Substitutions in a nanobody directed at a staphylococcal DUF771 protein

Target, a DUF771 domain-containing protein from Staphylococcus (possibly a single domain of it): MTTKTWWSMEDLMNESNESRKWIKDNLIKNEEVWKEIESFSYLPKHNNDEYRFVGTKMRAFLENNFKRLKEG

Starting nanobody, numbered sequentially along the chain: QVQLQESGGGLVQAGGSLRLSCAASGSDSFLDIMGWYRQAPGKQRELVAHSVGPTYTEYADSVKGRFTISRDNAKNTVYLQMNSLKPEDTAVYYCNAKEYGRGGTVYDYWGQGTQVTVSS

Backbone model:
Amino acid sequence: MTTKTWWSMEDLMNESNESRKWIKDNLIKNEEVWKEIESFSYLPKHNNDEYRFVGTKMRAFLENNFKRLKEG
Amino acid sequence: QVQLQESGGGLVQAGGSLRLSCAASGSDSFLDIMGWYRQAPGKQRELVAHSVGPTYTEYADSVKGRFTISRDNAKNTVYLQMNSLKPEDTAVYYCNAKEYGRGGTVYDYWGQGTQVTVSS
């Protein structure tokens, strides 16, 4: 479990117990969900760039939306 | 292997419009970046537009207001609507996609290119 303030994609995978594919398909590709998390998310756009997420906000989002995200 | 297939290029008079399409196959997940580059004879390949995730777009200054990138994630396809075309837009247009993997690895995919020719 990470206490980091800014999460990598790997941190998000570990904290959610979900794959990179699941996160991309369910949190990023799904525009309805993306609109709710984009203010605390950073997607890479250059070489040497990385995913970043605000950890506290992402954890709260996952906790509050468990059934919606798992049921689809 | 991710493969990119461009279509929609051709010959058009100045002031006209074209719509380029690029379909991605061989990926089992959302592609992080999809976009368009172009290369005119004797020039370096340059970014025209790219779409990052579902909502972020960036354009070259020379095409702002005239070109629009859009993305259909269900079809894994990116489009470039090219309006008010000028002779200086003449180039081979290449589809590009990027995928960010474990350990900071970036997978970079390119199409074969489609010719756009704008006559005066």

All structures and outcomes here are computed predictions, with no measurement of affinity behind them.

Design 1. The starting nanobody is the first baseline, and it receives p.Glu58Asp/p.Gly101Gln. Glu58 in CDR2 has no persistent contact with the target, and Gly101 in CDR3 grazes target Glu10 and Arg20. The design ranks level with the baseline, which is retained. Asp58 stays clear of the target and Gln101 only brushes its Arg20, so the interface appears little changed.

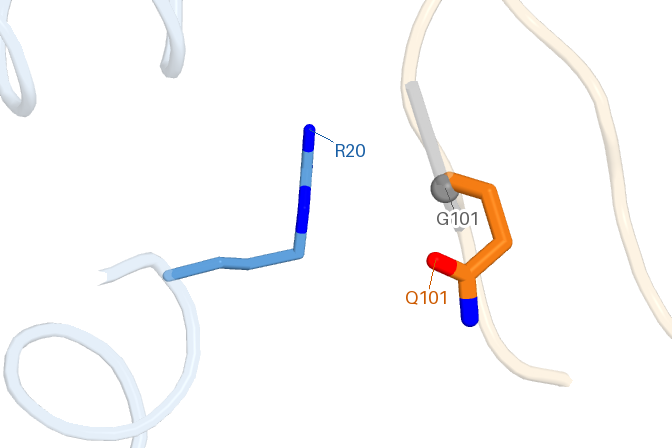
The p.Gly101Gln site with target Arg20, showing the old side chain in gray, the new one in orange and target residues in blue. The close-ups each come from a single predicted structure, whose polar contacts are dashed; the discussion ignores those that don't recur across predictions.

Design 2. In p.Tyr56Gln/p.Val106Ala, CDR2 gives up a ring that rests against target Lys45, and CDR3 a valine that just reaches target Asn47. The score does not separate this design from the baseline, which stays. Neither new residue holds a contact, and binder Glu99 loses its salt bridge to target Lys24. Binder Tyr100 gains packing and a hydrogen bond with target Lys45, which may compensate.

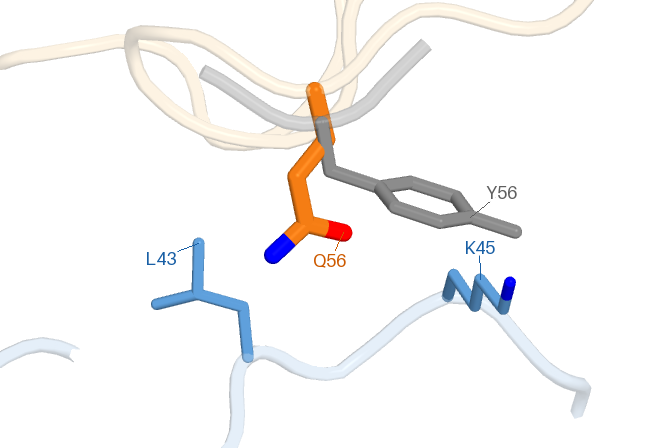
The p.Tyr56Gln site with target Leu43 and Lys45.

Design 3. The pair p.Ser29Lys/p.Phe30His alters CDR1, where Ser29 lies against target Lys21. Phe30 sits against target Lys24, Ile28 and Lys29 and forms a backbone hydrogen bond to Lys24. The design ranks lower and is dropped. Lys29 of the binder finds no partner, and His30 keeps only the packing against target Lys24. Binder Asp28 and Glu99 lose their bonds to the target, although hydrogen bonds appear elsewhere. A smaller, more polar ring probably covers this helical patch less well, and an added lysine may be unwelcome among the target's own.

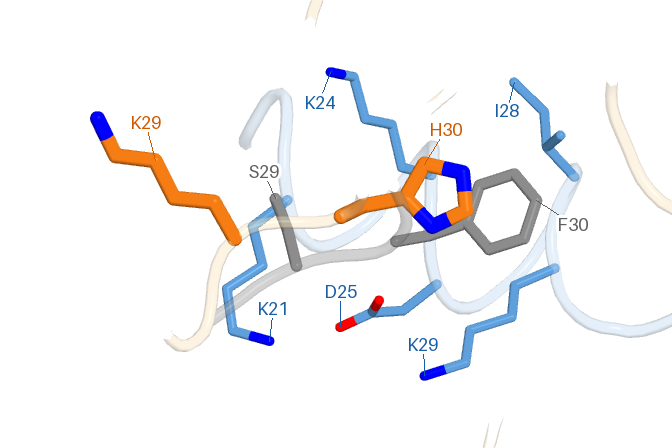
The p.Ser29Lys/p.Phe30His sites with target Lys21, Lys24, Asp25, Ile28 and Lys29.

Design 4. The substitutions are p.Asp32Phe/p.Val106Asn. Asp32 in CDR1 forms a salt bridge with target Lys24 and a hydrogen bond with target Tyr51, while Val106 skims target Asn47. By the score the design is far inferior, and it is discarded. The prediction cannot place it reliably on the target, so no new contacts can be read. Phenylalanine can make neither of the aspartate's bonds, which makes position 32 the likelier cause.

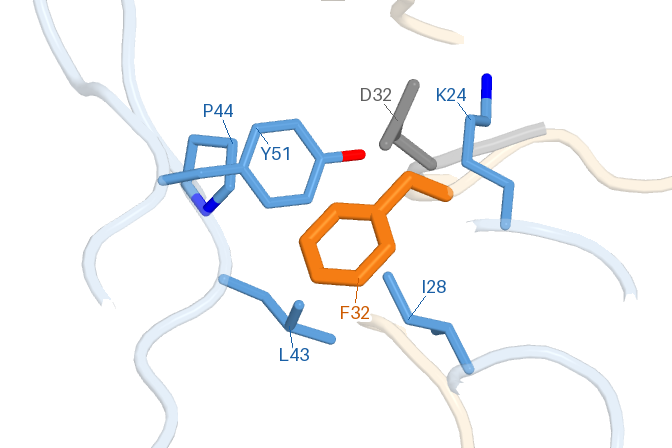
The p.Asp32Phe site, laid onto the baseline pose, with target Lys24, Ile28, Leu43, Pro44 and Tyr51.

Design 5. Both parts of p.Arg102Trp/p.Val106Leu fall in CDR3, where Arg102 lightly touches target Glu10 and Arg20, and Val106 target Asn47. The rank is essentially unchanged and the baseline stands. Trp102 now leans on target Glu10 and Leu106 on target Asn47. Hydrophobic bulk against these polar residues seems to bring little benefit.

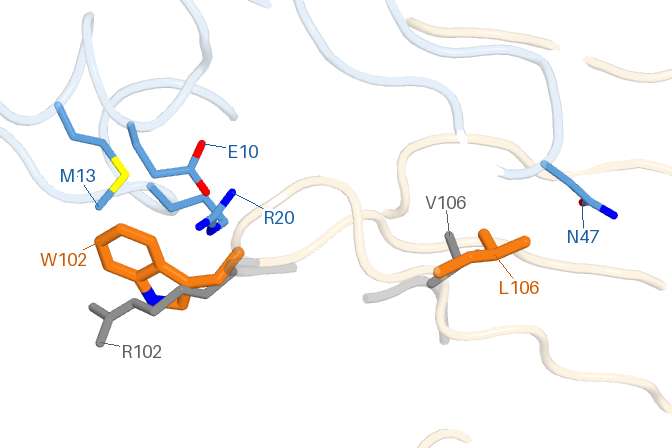
The p.Arg102Trp/p.Val106Leu sites with target Glu10, Met13, Arg20 and Asn47.

Design 6. Here p.Glu58Ala/p.Tyr100Asn replaces the noncontacting Glu58 together with CDR3 Tyr100, which lies against target loop residues Pro44 and His46 and hydrogen bonds to the His46 backbone. The design ranks far lower and is set aside. Ala58 touches nothing, while Asn100 meets target Pro44 and Tyr51 and bonds to the Asp49 backbone instead. Binder Arg102 gains a salt bridge to target Glu10, but Phe30 loses its backbone bond. The short amide probably cannot replace the tyrosine's surface and reach.

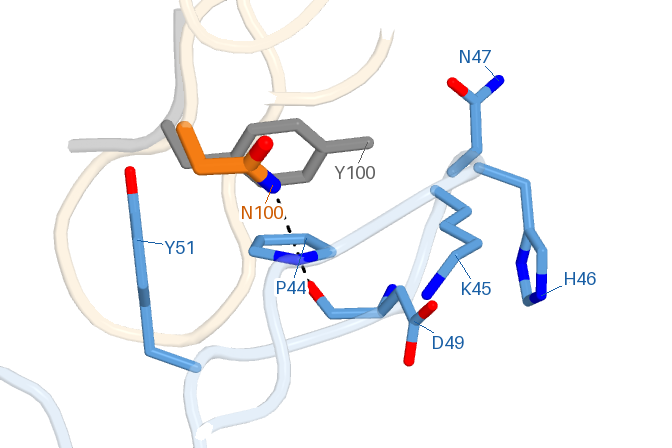
The p.Tyr100Asn site with target Pro44, Lys45, His46, Asn47, Asp49 and Tyr51.

Design 7. With p.Glu58Lys/p.Val106Ile, the charge reverses at a position that has no lasting target contact, and the valine bordering target Asn47 grows. The result is about a tie, leaving the baseline in place. Ile106 settles against target Asn47, and Lys58 remains unengaged. Tolerance of either charge suggests that position 58 lies outside the working interface.

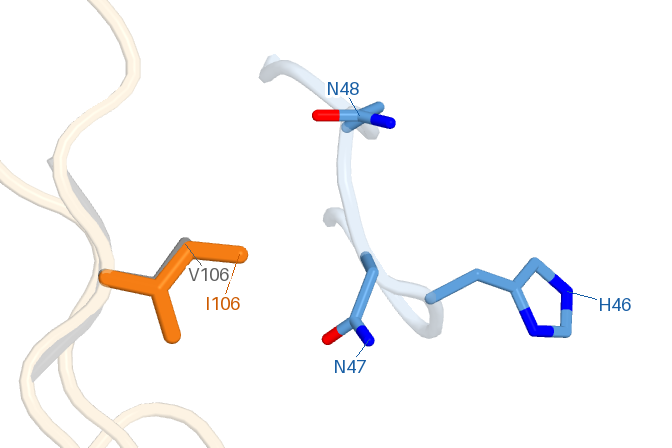
The p.Val106Ile site with target His46, Asn47 and Asn48.

Design 8. The design carries p.Thr55Glu/p.Gly101Tyr. Thr55 in CDR2 both nestles against and hydrogen bonds to target Trp34, and Gly101 is at the fringe of target Glu10 and Arg20. It ranks far below the baseline and is not kept. Glu55 loses the Trp34 contacts and brings its negative charge near target Glu38. Tyr101 lies against target Arg20, and the backbones of binder Gly103 and Gly104 bond to target Glu50. Repulsion and the lost Trp34 contacts plausibly outweigh these gains.

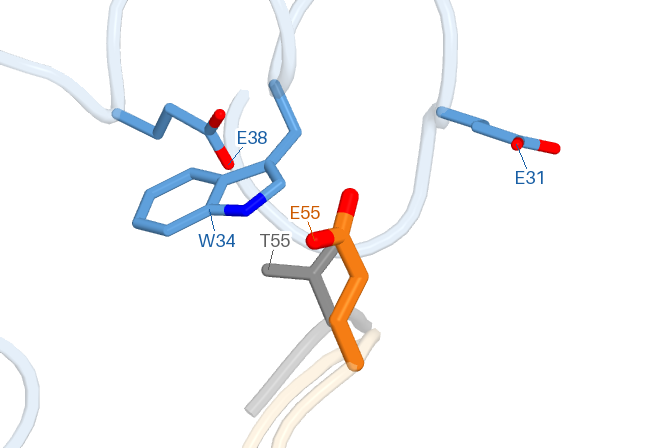
The p.Thr55Glu site with target Glu31, Trp34 and Glu38.

Design 9. In p.Phe30Leu/p.Lys98Asp, the ring spanning target Lys24, Ile28 and Lys29 becomes aliphatic, and a CDR3 lysine that grazes target Asn47 becomes acidic. The design is markedly inferior by the score, so the baseline remains. Leu30 retains target Lys24 and Ile28 but loses Lys29 and the backbone bond. Asp98 makes no stable contact, and the salt bridge from binder Glu99 disappears. Position 30 appears to need a large ring, though the charge reversal may also contribute.

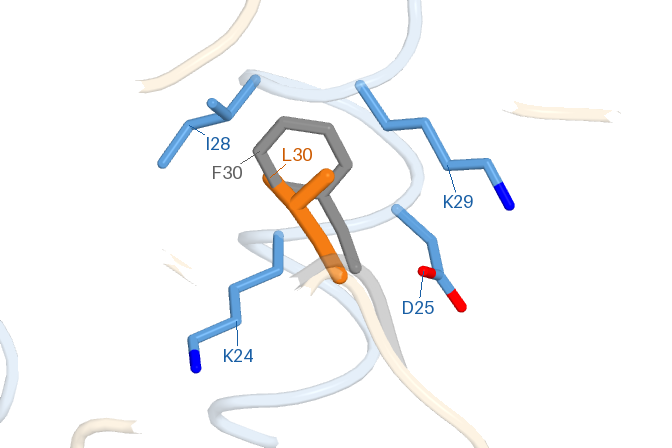
The p.Phe30Leu site with target Lys24, Asp25, Ile28 and Lys29.

Design 10. The pair p.Tyr100His/p.Gly101Val changes the tyrosine lying along target Pro44 and His46 and the glycine bordering target Glu10 and Arg20. The design ranks lower and is not carried forward. His100 keeps Pro44 and the bond to the His46 backbone but no longer packs against His46, and Val101 merely brushes target Arg20. Binder Lys98 and Val106 engage target Asn47, while the Glu99 salt bridge is lost. Histidine seems only a partial substitute for the larger ring.

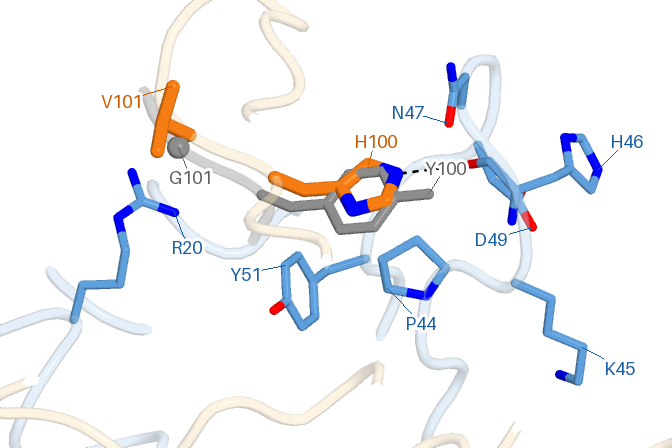
The p.Tyr100His/p.Gly101Val sites with target Arg20, Pro44, Lys45, His46, Asn47, Asp49 and Tyr51.

Design 11. Next, p.Asp32Asn/p.Tyr100Leu replaces the aspartate bonded to target Lys24 and Tyr51 and the tyrosine against target Pro44 and His46. The rank falls steeply and the design is discarded. No dependable binding arrangement is predicted. Asparagine cannot form a salt bridge, and leucine has neither ring nor hydroxyl, so either loss or both could be responsible.

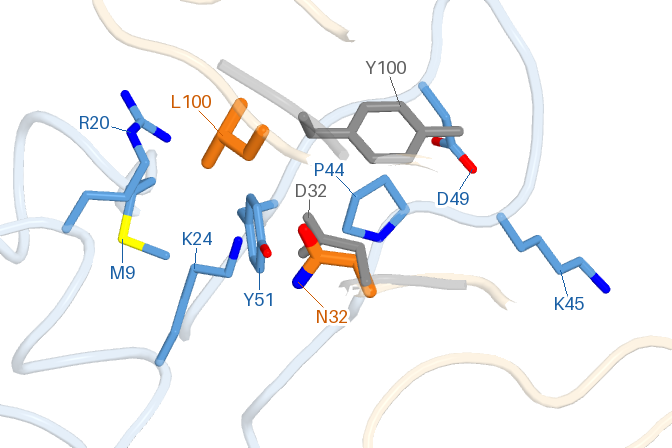
The p.Asp32Asn/p.Tyr100Leu sites, laid onto the baseline pose, with target Met9, Arg20, Lys24, Pro44, Lys45, Asp49 and Tyr51.

Design 12. In p.Phe30Tyr/p.Val106Gln, a hydroxyl is added to the ring against target Lys24, Ile28 and Lys29, and an amide replaces the valine near target Asn47. The design is superior by the score and becomes the baseline. Tyr30 preserves the phenylalanine's contacts and adds a backbone hydrogen bond with target Asp25. Gln106 lightly touches target His46, Asn47 and Asn48, and binder Thr55 gains packing with target Lys35 and a hydrogen bond to Glu38. Keeping the large ring while extending the polar contacts probably helps, but neither substitution is tested alone.

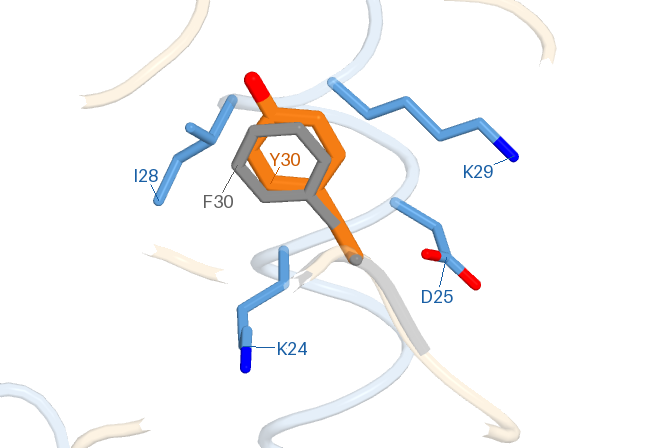
The p.Phe30Tyr site with target Lys24, Asp25, Ile28 and Lys29.

Design 13. The new baseline receives p.Thr55Ser/p.Gly104Asp. Thr55 now fits against target Glu31, Trp34 and Lys35 and hydrogen bonds to Trp34 and Glu38, while CDR3 Gly104 skirts target Asn48, Asp49 and Glu50. The design ranks much lower and is dropped. Ser55 keeps only the bond to Trp34, and Asp104 sits close to the like charge of target Glu50. Binder Gln106 gains contacts, but Tyr100 loses one with target Asp49. The missing methyl group and the repulsion are both plausible causes.

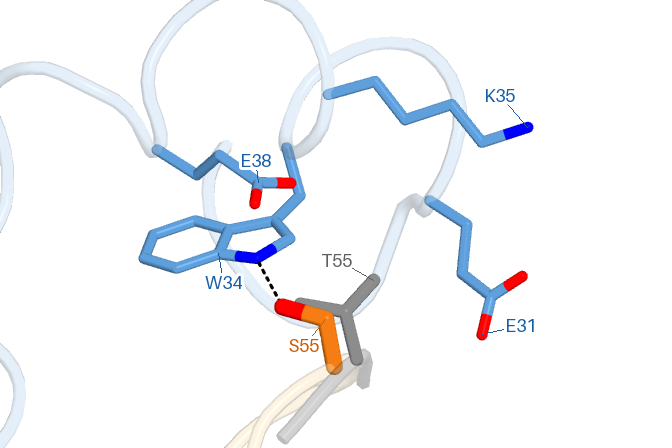
The p.Thr55Ser site with target Glu31, Trp34, Lys35 and Glu38.

Design 14. Within CDR1, p.Ser29Ala/p.Asp32Asn changes the serine against target Lys21 and the aspartate bonded to target Lys24 and Tyr51. The score finds it inferior, and the baseline holds. Ala29 loses contact, and Asn32 trades both bonds for one to the backbone of target Pro44, while binder Glu99 picks up target Tyr51. Since asparagine is close to aspartate in shape, the missing charge is a likely contributor.

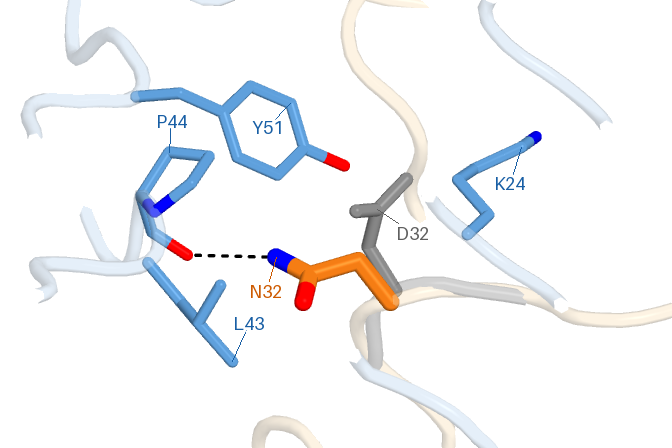
The p.Asp32Asn site with target Lys24, Leu43, Pro44 and Tyr51.

Design 15. The substitutions are p.Ile33Tyr/p.Glu99Leu. Ile33 in CDR1 rests against target Lys45, and Glu99 in CDR3 forms a salt bridge with target Lys24. The design ranks far higher and replaces the baseline. Tyr33 still lies against Lys45, whereas Leu99 only grazes Lys24. Binder Asp32 gains packing with target Tyr51, and Gln106 a hydrogen bond to the backbone of target Asn48. A broad ring may suit the long lysine side chain, and Asp32 may suffice as the acidic partner for Lys24. These modest contact changes do not fully explain so large a gain.

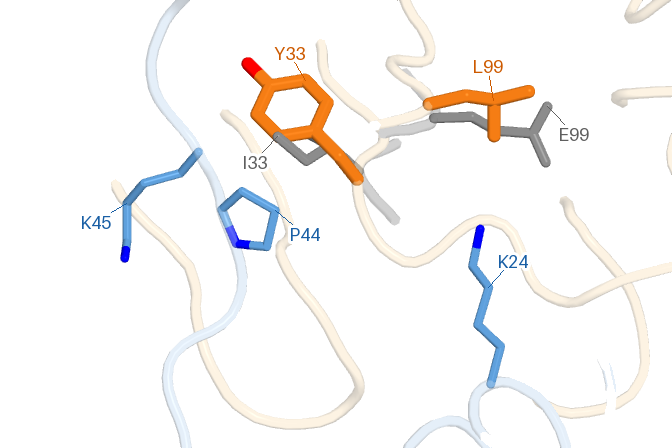
The p.Ile33Tyr/p.Glu99Leu sites with target Lys24, Pro44 and Lys45.

Design 16. On this baseline, p.Asp32Asn/p.Gln106Trp replaces the aspartate engaging target Lys24 and Tyr51 and the glutamine now hydrogen bonded to target Asn47 and the Asn48 backbone. The design ranks lower and is not adopted. Asn32 keeps Tyr51 and touches target Ile28 but forms no salt bridge, and Trp106 lies against both target asparagines without bonding. Binder Ser29, Lys98 and Tyr100 add contacts, which apparently do not offset the lost polar interactions.

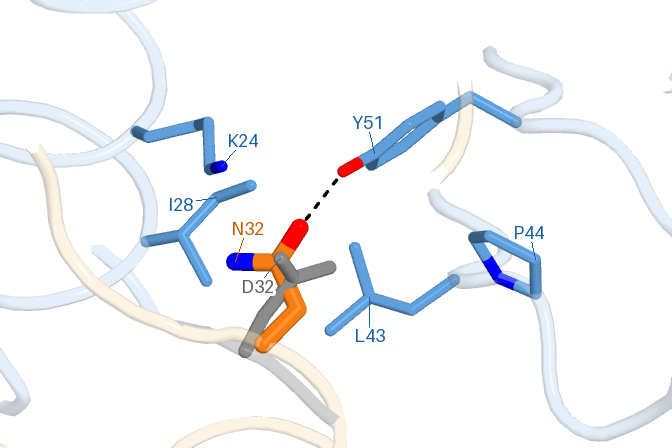
The p.Asp32Asn site with target Lys24, Ile28, Leu43, Pro44 and Tyr51.

Design 17. In p.Gly53Leu/p.Arg102Asn, the CDR2 glycine just touches target Ile28 and Leu43, and the CDR3 arginine lies against target Glu10. The design is far inferior by the score and is discarded. Its position on the target is too uncertain to interpret. Because position 102 accepts tryptophan in design 5, crowding or backbone strain from Leu53 is the more likely explanation.

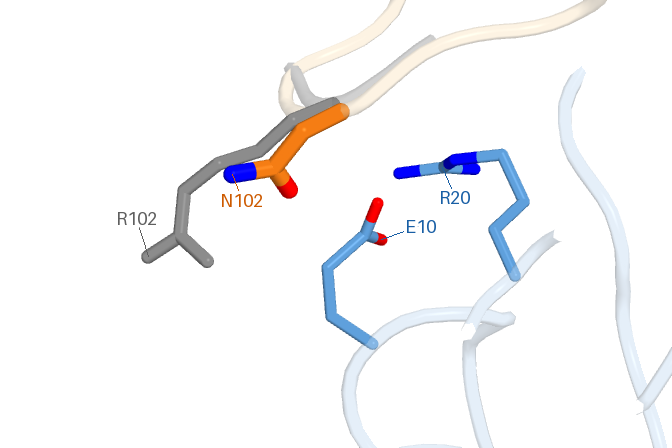
The p.Arg102Asn site, laid onto the baseline pose, with target Glu10 and Arg20.

Design 18. The pair p.Thr55Val/p.Gly101Ser changes the threonine bonded to target Trp34 and Glu38 and the glycine at the edge of target Glu10 and Arg20. It ranks far lower, leaving the baseline unchanged. The model yields no trustworthy complex. Valine has threonine's shape without its hydroxyl, and position 101 tolerates glutamine in design 1, so the loss of hydrogen bonding at position 55 is the probable cause.

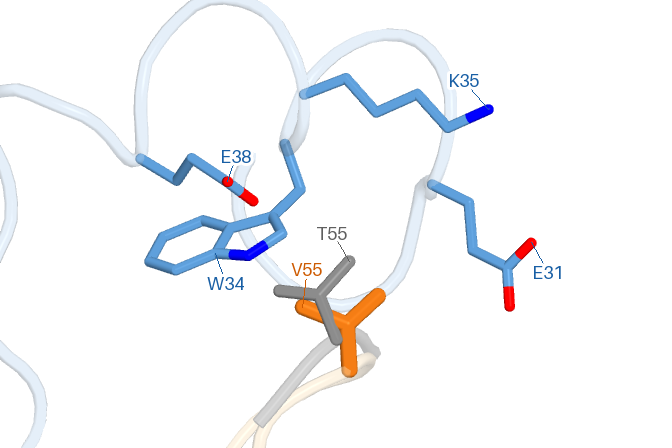
The p.Thr55Val site, laid onto the baseline pose, with target Glu31, Trp34, Lys35 and Glu38.

The best design overall is design 15, which carries p.Phe30Tyr/p.Ile33Tyr/p.Glu99Leu/p.Val106Gln. It ranks far higher than the starting nanobody, and its interface is predicted with confidence.

Final sequence: QVQLQESGGGLVQAGGSLRLSCAASGSDSYLDYMGWYRQAPGKQRELVAHSVGPTYTEYADSVKGRFTISRDNAKNTVYLQMNSLKPEDTAVYYCNAKLYGRGGTQYDYWGQGTQVTVSS

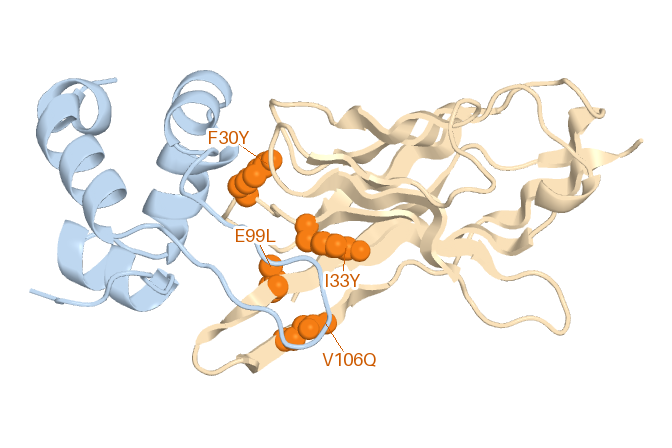
The final complex, with the target in pale blue, the binder in pale orange and the side chains that differ from the start as orange spheres.

The predictions favor a binder that spans the target's helical surface from Lys21 to Lys35 and its loop from Leu43 to Tyr51. Four binder positions appear to carry the interface, although every substitution is tested in a pair. Position 30 favors a large aromatic ring against target Lys24, Ile28 and Lys29. Position 32 favors aspartate, bonded to target Lys24 and Tyr51. Position 55 favors threonine, whose methyl and hydroxyl together suit the site around target Trp34 and Glu38. Position 100 favors tyrosine, resting on target Pro44 and bonded to the His46 backbone.

Around these, the predictions favor Tyr33 against target Lys45 in combination with Leu99, and Gln106 beside target Asn47 and Asn48 in combination with Tyr30. Position 58 appears permissive, and extra hydrophobic bulk at 102 and 106 brings no predicted gain. They disfavor acidic side chains near target Glu38 or Glu50, smaller residues at 30 or 100, loss of the charge at 32 and, more tentatively, bulk in place of binder Gly53.